# Editing an antibody against an AlpA family regulator

The surface covered here belongs to an AlpA family phage regulatory protein from Acidovorax. It combines helices with neighboring loops and offers charged, polar and nonpolar side chains. The binder is an antibody Fv, with its heavy and light chains each numbered sequentially rather than by an antibody scheme.

Target sequence: MNHSPAFEGTLINRKTVQELTHKCPASIHNALNAKGPYFDPDFPRPIKLGMGRGNYWIEEEVRVWLAKQVALSRQPLRKGGAHN

Starting binder: VH: DVQLQESGPSLVKPSQTLSLTCSVTGDSITSDGWSWIRKFPGNRLEYMGYVSQRGGTYYNPSLKSRISITRDTSKNQYYLDLNSVTTEDTATYYCANDDFDYWGQGTLVTVSA VL: DIVLTQSPATLSVTPGNSVSLSCRASQSVDDELHWYQQKSHESPRLLIKYASERDSGIPSRFSGSGSGTDFTLSINSVETEDFGMYFCQQDFDDAETFGGGTKLEIK

Predicted complex (target, then binder):
Amino acid sequence: MNHSPAFEGTLINRKTVQELTHKCPASIHNALNAKGPYFDPDFPRPIKLGMGRGNYWIEEEVRVWLAKQVALSRQPLRKGGAHN
Amino acid sequence: DVQLQESGPSLVKPSQTLSLTCSVTGDSITSDGWSWIRKFPGNRLEYMGYVSQRGGTYYNPSLKSRISITRDTSKNQYYLDLNSVTTEDTATYYCANDDFDYWGQGTLVTVSA
Amino acid sequence: DIVLTQSPATLSVTPGNSVSLSCRASQSVDDELHWYQQKSHESPRLLIKYASERDSGIPSRFSGSGSGTDFTLSINSVETEDFGMYFCQQDFDDAETFGGGTKLEIK
Repeated sequence: MNHSPAFEGTLINRKTVQELTHKCPASIHNALNAKGPYFDPDFPRPIKLGMGRGNYWIEEEVRVWLAKQVALSRQPLRKGGAHN
Repeated sequence: DVQLQESGPSLVKPSQTLSLTCSVTGDSITSDGWSWIRKFPGNRLEYMGYVSQRGGTYYNPSLKSRISITRDTSKNQYYLDLNSVTTEDTATYYCANDDFDYWGQGTLVTVSA
Repeated sequence: DIVLTQSPATLSVTPGNSVSLSCRASQSVDDELHWYQQKSHESPRLLIKYASERDSGIPSRFSGSGSGTDFTLSINSVETEDFGMYFCQQDFDDAETFGGGTKLEIK
């Protein structure tokens, strides 16, 4: 008998993402919109779980993104402006 | 599996506080956010506010400082307090989860002298 | 505030005919527009999410379209159990505004 590994992350909804990131709903939408000028390919993408309209995020991914933003904000600027 | 049930008074006098309870069964209230919505005579719906998974709150600016939403995780309940009610607060009050997938049956509250 | 304007306020239809219900937003809500049905003495029920996605168990005669500011709920071949109130609702911002509703009634 095979079974999937247990999921160990914490699922959070959009309003909790807003609390953690201090983003308003429009800012979250803009970060996820690949066609928009404010698209952030590193911003965690939501997942859907079953029925209903709820989008959920993995809290650990949001916190990794936050840590990256803190690190980028605290690095000296490099000549050429490249980012990893 | 998730069920919500509103309870509280059906009649409240003007200037008093309307206090309602939503009892949640089938899931822990810490696994979602929870909202209050009301339907006025004439069938208009108004979103009143919510309490998040982490206990943060949002309140509709139209209700400003009159509204308070709280929860008790040990009883698996969350609450609405609406202060200084007037007859214009007469409505059917619903509790619902954050995404409005699950709704209570609603409770009619009449504000009358 | 984002205002959702639903039209018509009342729509009379003979069962078997098709109808379209309109919801217009005062500013773009992208696809964060959802449709609910509320029959007499019942709680609202989610029909369409994200403008066009039917919720599980919703009959295929219901469909949604639109994005941005103009949205439509279509009911193909209305059945007698479809009569009641229909609401659009946005969650693009924290206000989570509902439209004023369209009453679908028997002609």

All structures and outcomes come from computational predictions of the interface, not from measurement. Each design is made from, and compared with, the best so far, called the working design. Initially this is the starting binder, which the model cannot place reliably.

## Design 1

Q: What do heavy R54F in CDR-H2 and light F92Y in CDR-L3 do?

A: The predicted effect is negative. Neither this design nor its parent docks convincingly, so the comparison is uncertain and no contacts explain it. Both edits are dropped.

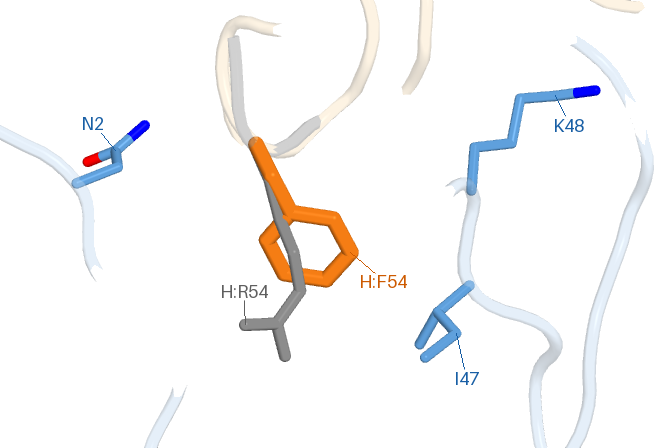
Heavy R54F near target Asn2, Ile47 and Lys48, with the old binder laid onto the new pose; old side chains are gray, new ones orange and target residues blue. These views use one predicted model apiece and draw its polar contacts as dashes; the text follows the consensus of the predictions, so the two can differ.

## Design 2

Q: How do heavy S52T and Q53K (CDR-H2), heavy D99E (CDR-H3) and light D93G (CDR-L3) fare together?

A: Predicted affinity rises sharply. A credible pose emerges, in which heavy Thr52 hydrogen-bonds to and rests against target Glu19. Light Gly93 grazes target Pro25, while heavy Lys53 and Glu99 find no steady partner. No single edit can be credited, and all four enter the working design.

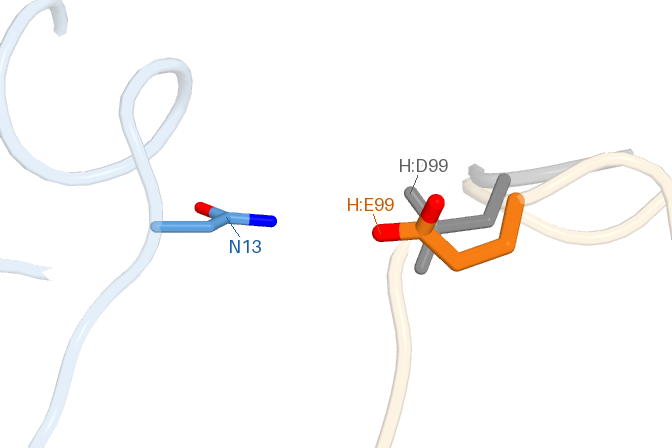
Heavy D99E near target Asn13, with the old binder laid onto the new pose.

## Design 3

Q: What follows from heavy R54Y with light G93L?

A: The pair is computed to be strongly unfavorable, and the pose becomes unreliable. Heavy Arg54 had lain against target Glu19 and formed a salt bridge with Glu59, though close to the like-charged Arg63. Losing that bridge may matter, or leucine may crowd target Pro25 where glycine fits. Neither edit stays.

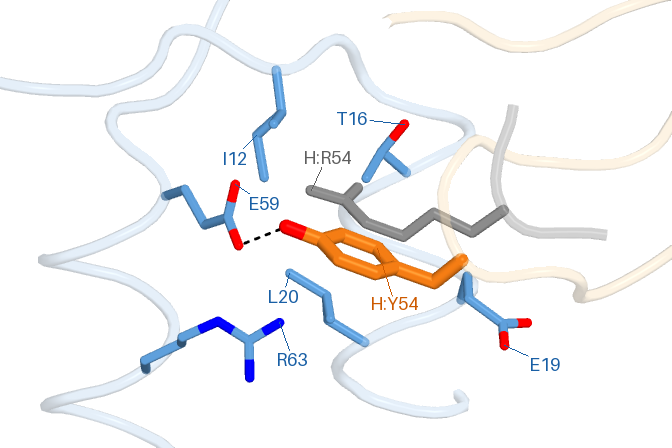
Heavy R54Y with target Thr16, Glu19, Leu20, Glu59 and Arg63.

## Design 4

Q: What if heavy K53Q restores the original glutamine, alongside heavy F100L in CDR-H3?

A: This design outperforms in silico. Where lysine had no steady contact, heavy Gln53 hydrogen-bonds to target Thr16 and the backbone of Leu11 and Asn13, and packs against Ile12. An amide both donates and accepts hydrogen bonds, which plausibly suits this site. Heavy Leu100 only brushes target Arg53.

The pose also shifts: heavy Asp32 gains hydrogen bonds to target Asn13 and Tyr56, while light Asp31 loses its salt bridge with target Arg53. Both edits carry forward.

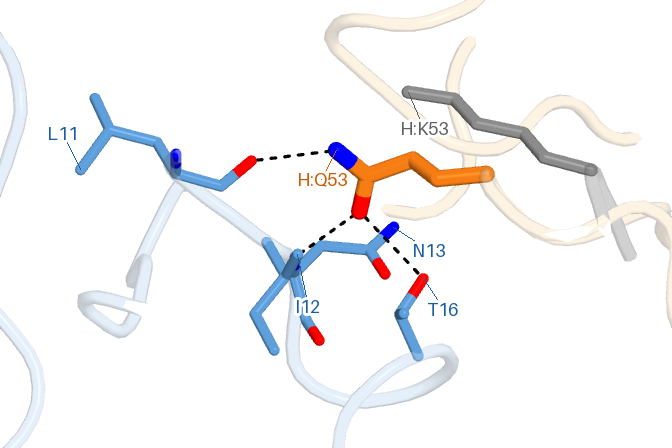
Heavy K53Q with target Leu11, Ile12, Asn13 and Thr16.

## Design 5

Q: What comes of heavy D32E in CDR-H1 and light E32D in CDR-L1?

A: Binding is far less likely, by the model, which finds no dependable pose. Heavy Asp32 had bonded to target Asn13 and Tyr56, and light Glu32 to target Arg14 and His29. Charge is preserved, so side-chain length probably matters at one or both positions. The working design stands.

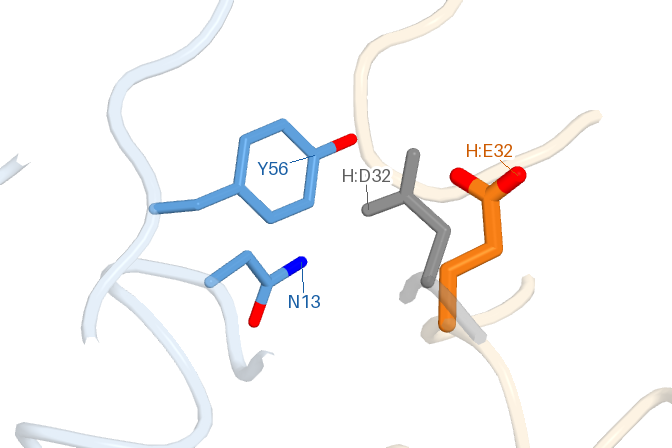
Heavy D32E with target Asn13 and Tyr56.

## Design 6

Q: How does the model respond to light E32W with light D55N in CDR-L2?

A: Predicted affinity falls. Light Trp32 lies against target Arg14 and Pro25 but gives up glutamate's salt bridge to Arg14 and hydrogen bond to His29. Light Asn55 loses aspartate's hydrogen bond to the target Gly52 backbone. The new packing apparently cannot repay these polar losses, and both edits are discarded.

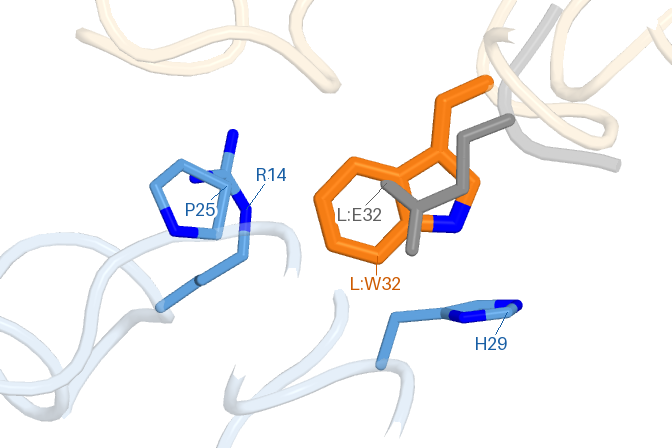
Light E32W with target Arg14, Pro25 and His29.

## Design 7

Q: What happens with heavy S31Y in CDR-H1 and heavy L100S?

A: The design underperforms badly in silico. Heavy Ser31 and Leu100 had only skimmed target Tyr56 and Arg53, respectively, and their replacements hold no steady contact. The damage seems indirect, since heavy Asp32 loses its hydrogen bonds and heavy Asp98 its backbone hydrogen bond with target Lys15. Neither edit is kept.

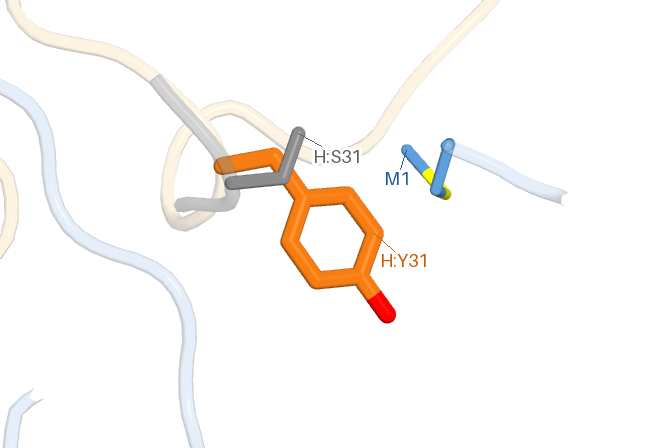
Heavy S31Y with target Met1.

## Design 8

Q: What is the effect of light D30A in CDR-L1 with light F92Y?

A: The predicted effect is positive. Light Ala30 still packs against target His29, without aspartate's hydrogen bond. Light Tyr92 keeps phenylalanine's packing on target Ala26 and His29 and adds a backbone-to-backbone hydrogen bond with Ala26. That bond does not use the new hydroxyl, so the loop may simply sit better against the helix. Both edits join the working design.

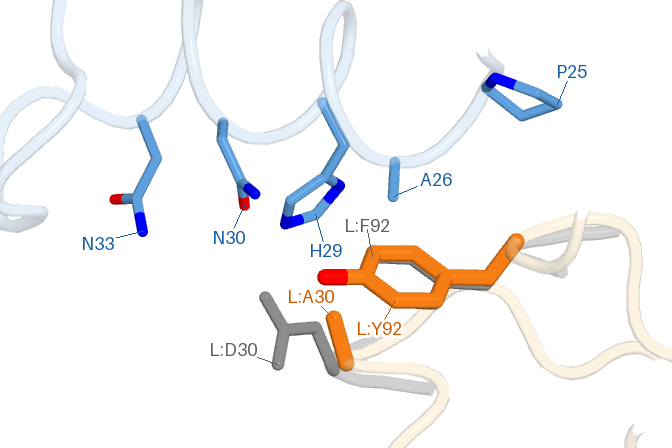
Light F92Y and D30A with target Pro25, Ala26, His29 and Asn30.

## Design 9

Q: How do heavy T52Y and light D91T in CDR-L3 turn out?

A: Predicted affinity drops steeply, and no trustworthy pose remains. Heavy Thr52 had nestled against target Lys15 and Glu19, where tyrosine may be too large. Light Asp91 had formed salt bridges with target Arg14 and Arg53, which threonine cannot make. Either edit could be responsible, and both are set aside.

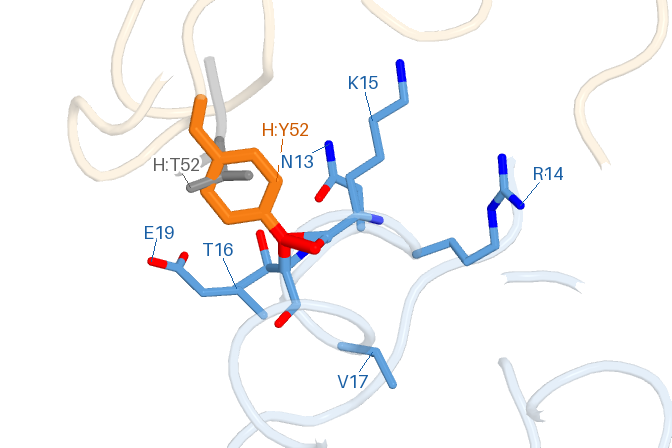
Heavy T52Y with target Lys15, Thr16 and Glu19.

## Design 10

Q: What results from heavy R54L with heavy D98N in CDR-H3?

A: The combination is computed to be favorable. Heavy Leu54 packs against target Thr16, Glu19 and Leu20. Arginine's salt bridge with Glu59 goes, but so does its likely repulsion from Arg63. Heavy Asn98 keeps packing on target Lys15 while losing hydrogen bonds with Asn13 and Lys15, and heavy Tyr47 also loses its bond to Lys15. Leucine's fit on the helix is a plausible but untested source of the gain. Both edits are adopted.

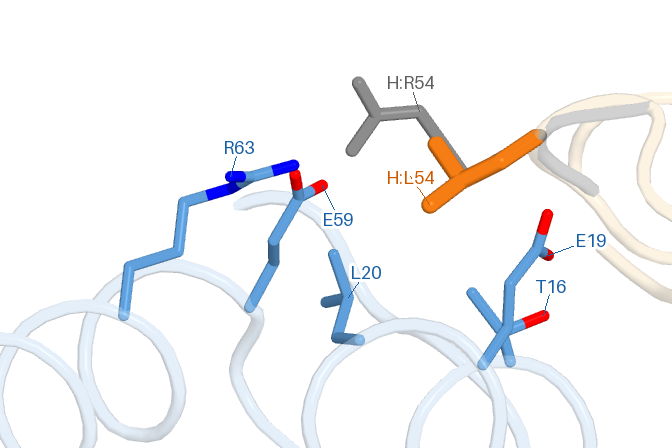
Heavy R54L with target Thr16, Glu19, Leu20, Glu59 and Arg63.

## Design 11

Q: What do heavy L54D and light D91I bring?

A: The predicted effect is strongly negative, leaving the binder without a credible placement. Aspartate at heavy 54 replaces leucine's packing with a charge that may clash with target Glu19. Isoleucine at light 91 removes the polar partner of target Arg14 and Arg53. The working design is unchanged.

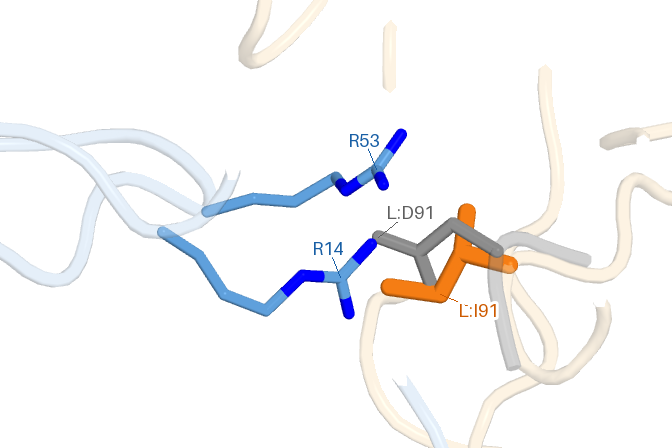
Light D91I with target Arg14 and Arg53, the variant laid onto the earlier design's pose.

## Design 12

Q: How does CDR-L2 respond to light D55G and S56R?

A: By the model, this design is much less likely to bind. Light Arg56 packs on target Met51 as serine did, but light Gly55 loses the hydrogen bond to the target Gly52 backbone. Heavy Asp101 also loses contacts with target Gly52 and Gly54, suggesting a looser hold on this loop. Both edits are dropped.

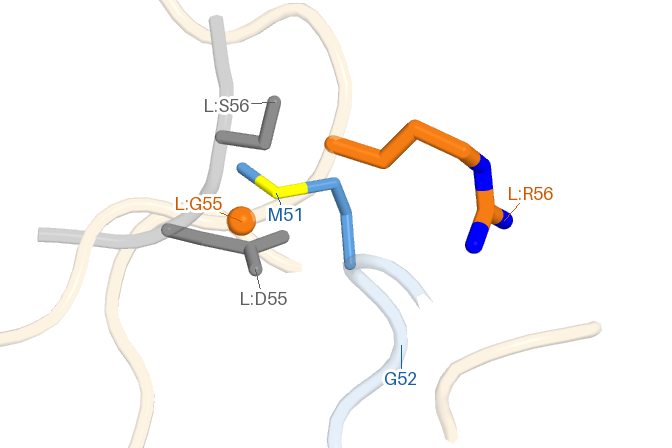
Light S56R and D55G with target Met51 and Gly52.

## Design 13

Q: What happens to the binder with light D91V and Y92P?

A: Predicted affinity falls a long way. Light Val91 only grazes target Arg14 and Pro25, without aspartate's salt bridges or backbone hydrogen bond. Light Pro92, which has no backbone NH, loses tyrosine's contacts with target Ala26 and His29. Light Glu32 also loses its bridge to Arg14. Neither edit is retained.

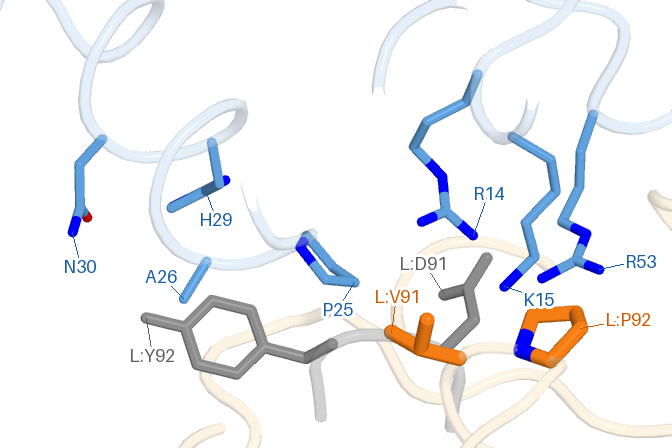
Light D91V and Y92P with target Arg14, Pro25, Ala26, His29 and Arg53.

## Design 14

Q: Where do light D31E in CDR-L1 and light D91N lead?

A: Predicted affinity is about unchanged. Light Asn91 loses both salt bridges but keeps the packing and backbone hydrogen bond with target Arg14, while light Glu96 gains a bridge to target Arg53. Light Glu31, reaching further than aspartate, hydrogen-bonds to target His29 as light Glu32 lets go. Shape at light 91 may therefore matter more than charge when neighbors compensate. The working design stays.

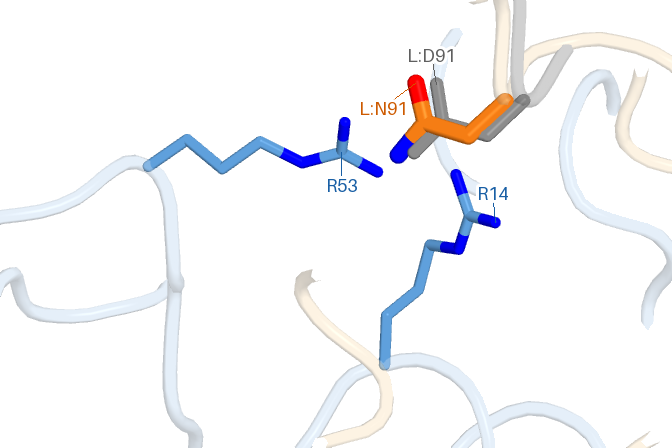
Light D91N with target Arg14 and Arg53.

## Design 15

Q: How do light A30T and light Y50N in CDR-L2 compare with the working design?

A: They underperform in silico. Light Thr30 packs on target His29 much as alanine did. Light Tyr50 had packed on target Arg53 and hydrogen-bonded to its backbone and to Asn55, whereas asparagine merely brushes Lys48. The shorter reach probably costs these contacts, and some heavy-chain packing goes too. Both edits are left behind.

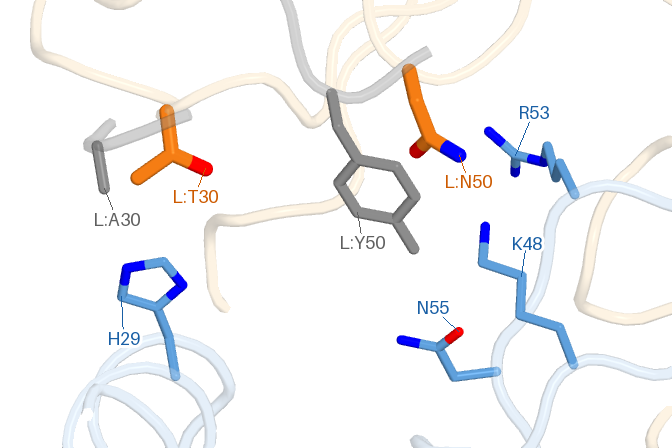
Light Y50N and A30T with target His29, Lys48, Arg53 and Asn55.

## Design 16

Q: What do heavy Y50Q and T52V (CDR-H2), heavy D101T (CDR-H3) and light Y50W do together?

A: The set is computed to be very unfavorable. Heavy Gln50 adds a hydrogen bond to target Asn13, and light Trp50 packs broadly on the target's Arg53 loop, though without tyrosine's bond to Asn55. However, heavy Val52 lacks the hydroxyl that bonded to target Glu19, and heavy Thr101 loses aspartate's bonds to the target Arg53 and Gly54 backbone. Heavy Asp32 also loses its contacts. The polar losses seem to dominate, and no edit carries forward.

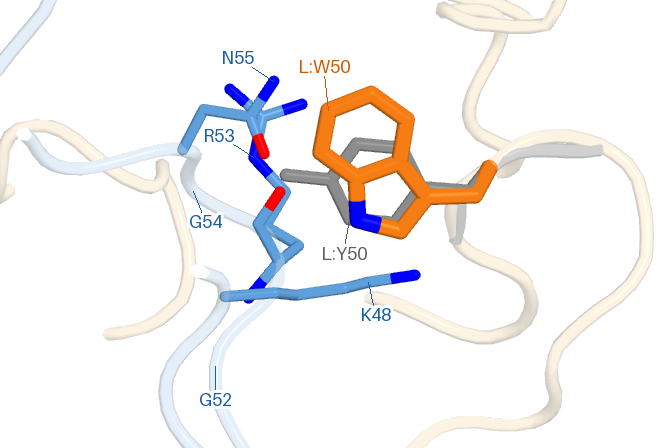
Light Y50W with target Lys48, Arg53, Gly54 and Asn55, the old binder laid onto the new pose.

## Design 17

Q: What follows when heavy E99D accompanies light G93E?

A: The model rates binding as less likely. Heavy Asp99 still contacts target Arg53 but, probably because it is shorter, loses glutamate's hydrogen bond to Asn13 and packing on Asn13 and Gly54. Light Glu93 skims target Pro25 as glycine did. Light Asp94 gains contacts with target Gln18 and Pro25, but heavy Asp101 and light Glu32 lose hydrogen bonds. Neither edit stays.

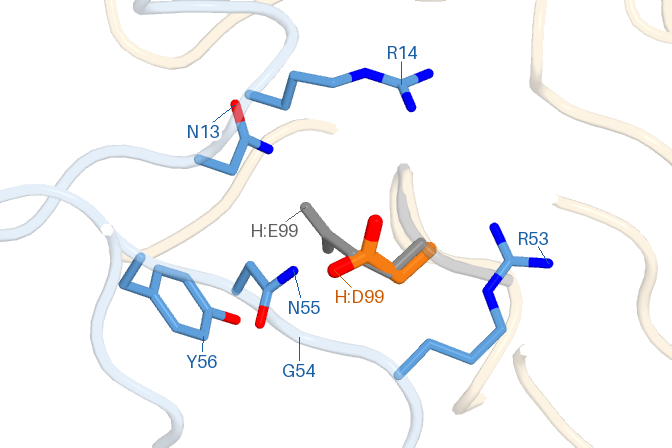
Heavy E99D with target Asn13, Arg53 and Gly54.

## Design 18

Q: What comes of heavy Y50I and G56Q in CDR-H2 with light E32P and D91E?

A: Predicted affinity plunges, and the pose is no longer reliable. Heavy Tyr50 had packed on target Lys15, and the heavy Gly56 backbone had bonded to target Glu19. Light Glu32 and Asp91 both held target Arg14, so replacing one with proline and lengthening the other may disrupt that site. The effects cannot be separated, and all are discarded.

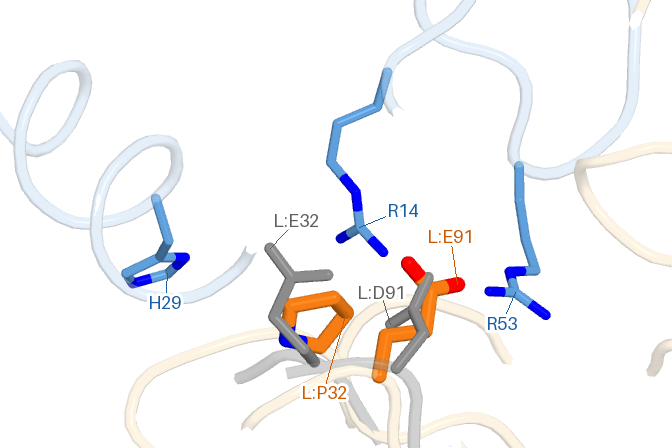
Light D91E and E32P with target Arg14, His29 and Arg53, the variant laid onto the earlier design's pose.

## The best design

Design 10 is the overall best, with a confidently modelled interface and far better predicted binding than the start. It carries heavy S52T, R54L, D98N, D99E and F100L, and light D30A, F92Y and D93G.

Final sequence: VH: DVQLQESGPSLVKPSQTLSLTCSVTGDSITSDGWSWIRKFPGNRLEYMGYVTQLGGTYYNPSLKSRISITRDTSKNQYYLDLNSVTTEDTATYYCANNELDYWGQGTLVTVSA VL: DIVLTQSPATLSVTPGNSVSLSCRASQSVADELHWYQQKSHESPRLLIKYASERDSGIPSRFSGSGSGTDFTLSINSVETEDFGMYFCQQDYGDAETFGGGTKLEIK

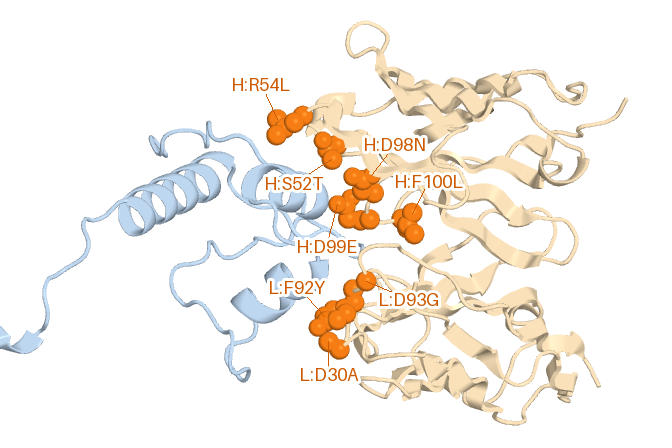
The whole final complex, with the target pale blue, the binder pale orange and side chains that differ from the start as orange spheres.

## What this target wants

Because edits came in groups, these preferences are inferences. The predictions favor acidic partners for the target's basic residues: light Glu32 for Arg14, light Asp91 for Arg14 and Arg53, and light Glu96 for Lys15. Asparagine appears tolerable at light 91.

Along target Leu11 to Leu20, they favor a small hydroxyl-bearing residue at heavy 52, glutamine at heavy 53 and leucine at heavy 54, with heavy Asp32 and Glu99 bonding to Asn13. Target Ala26 and His29 suit an aromatic ring at light 92, with alanine sufficient at light 30. The target loop from Gly52 to Asn55 calls for hydrogen-bonding partners, notably heavy Asp101, light Asp55 and light Tyr50.

The predictions argue against changing the length of these acids, trading their polar contacts for bulk, placing branched residues at light 91 or proline at light 32 or 92, and putting tyrosine at heavy 52 or an aromatic or acidic residue at heavy 54.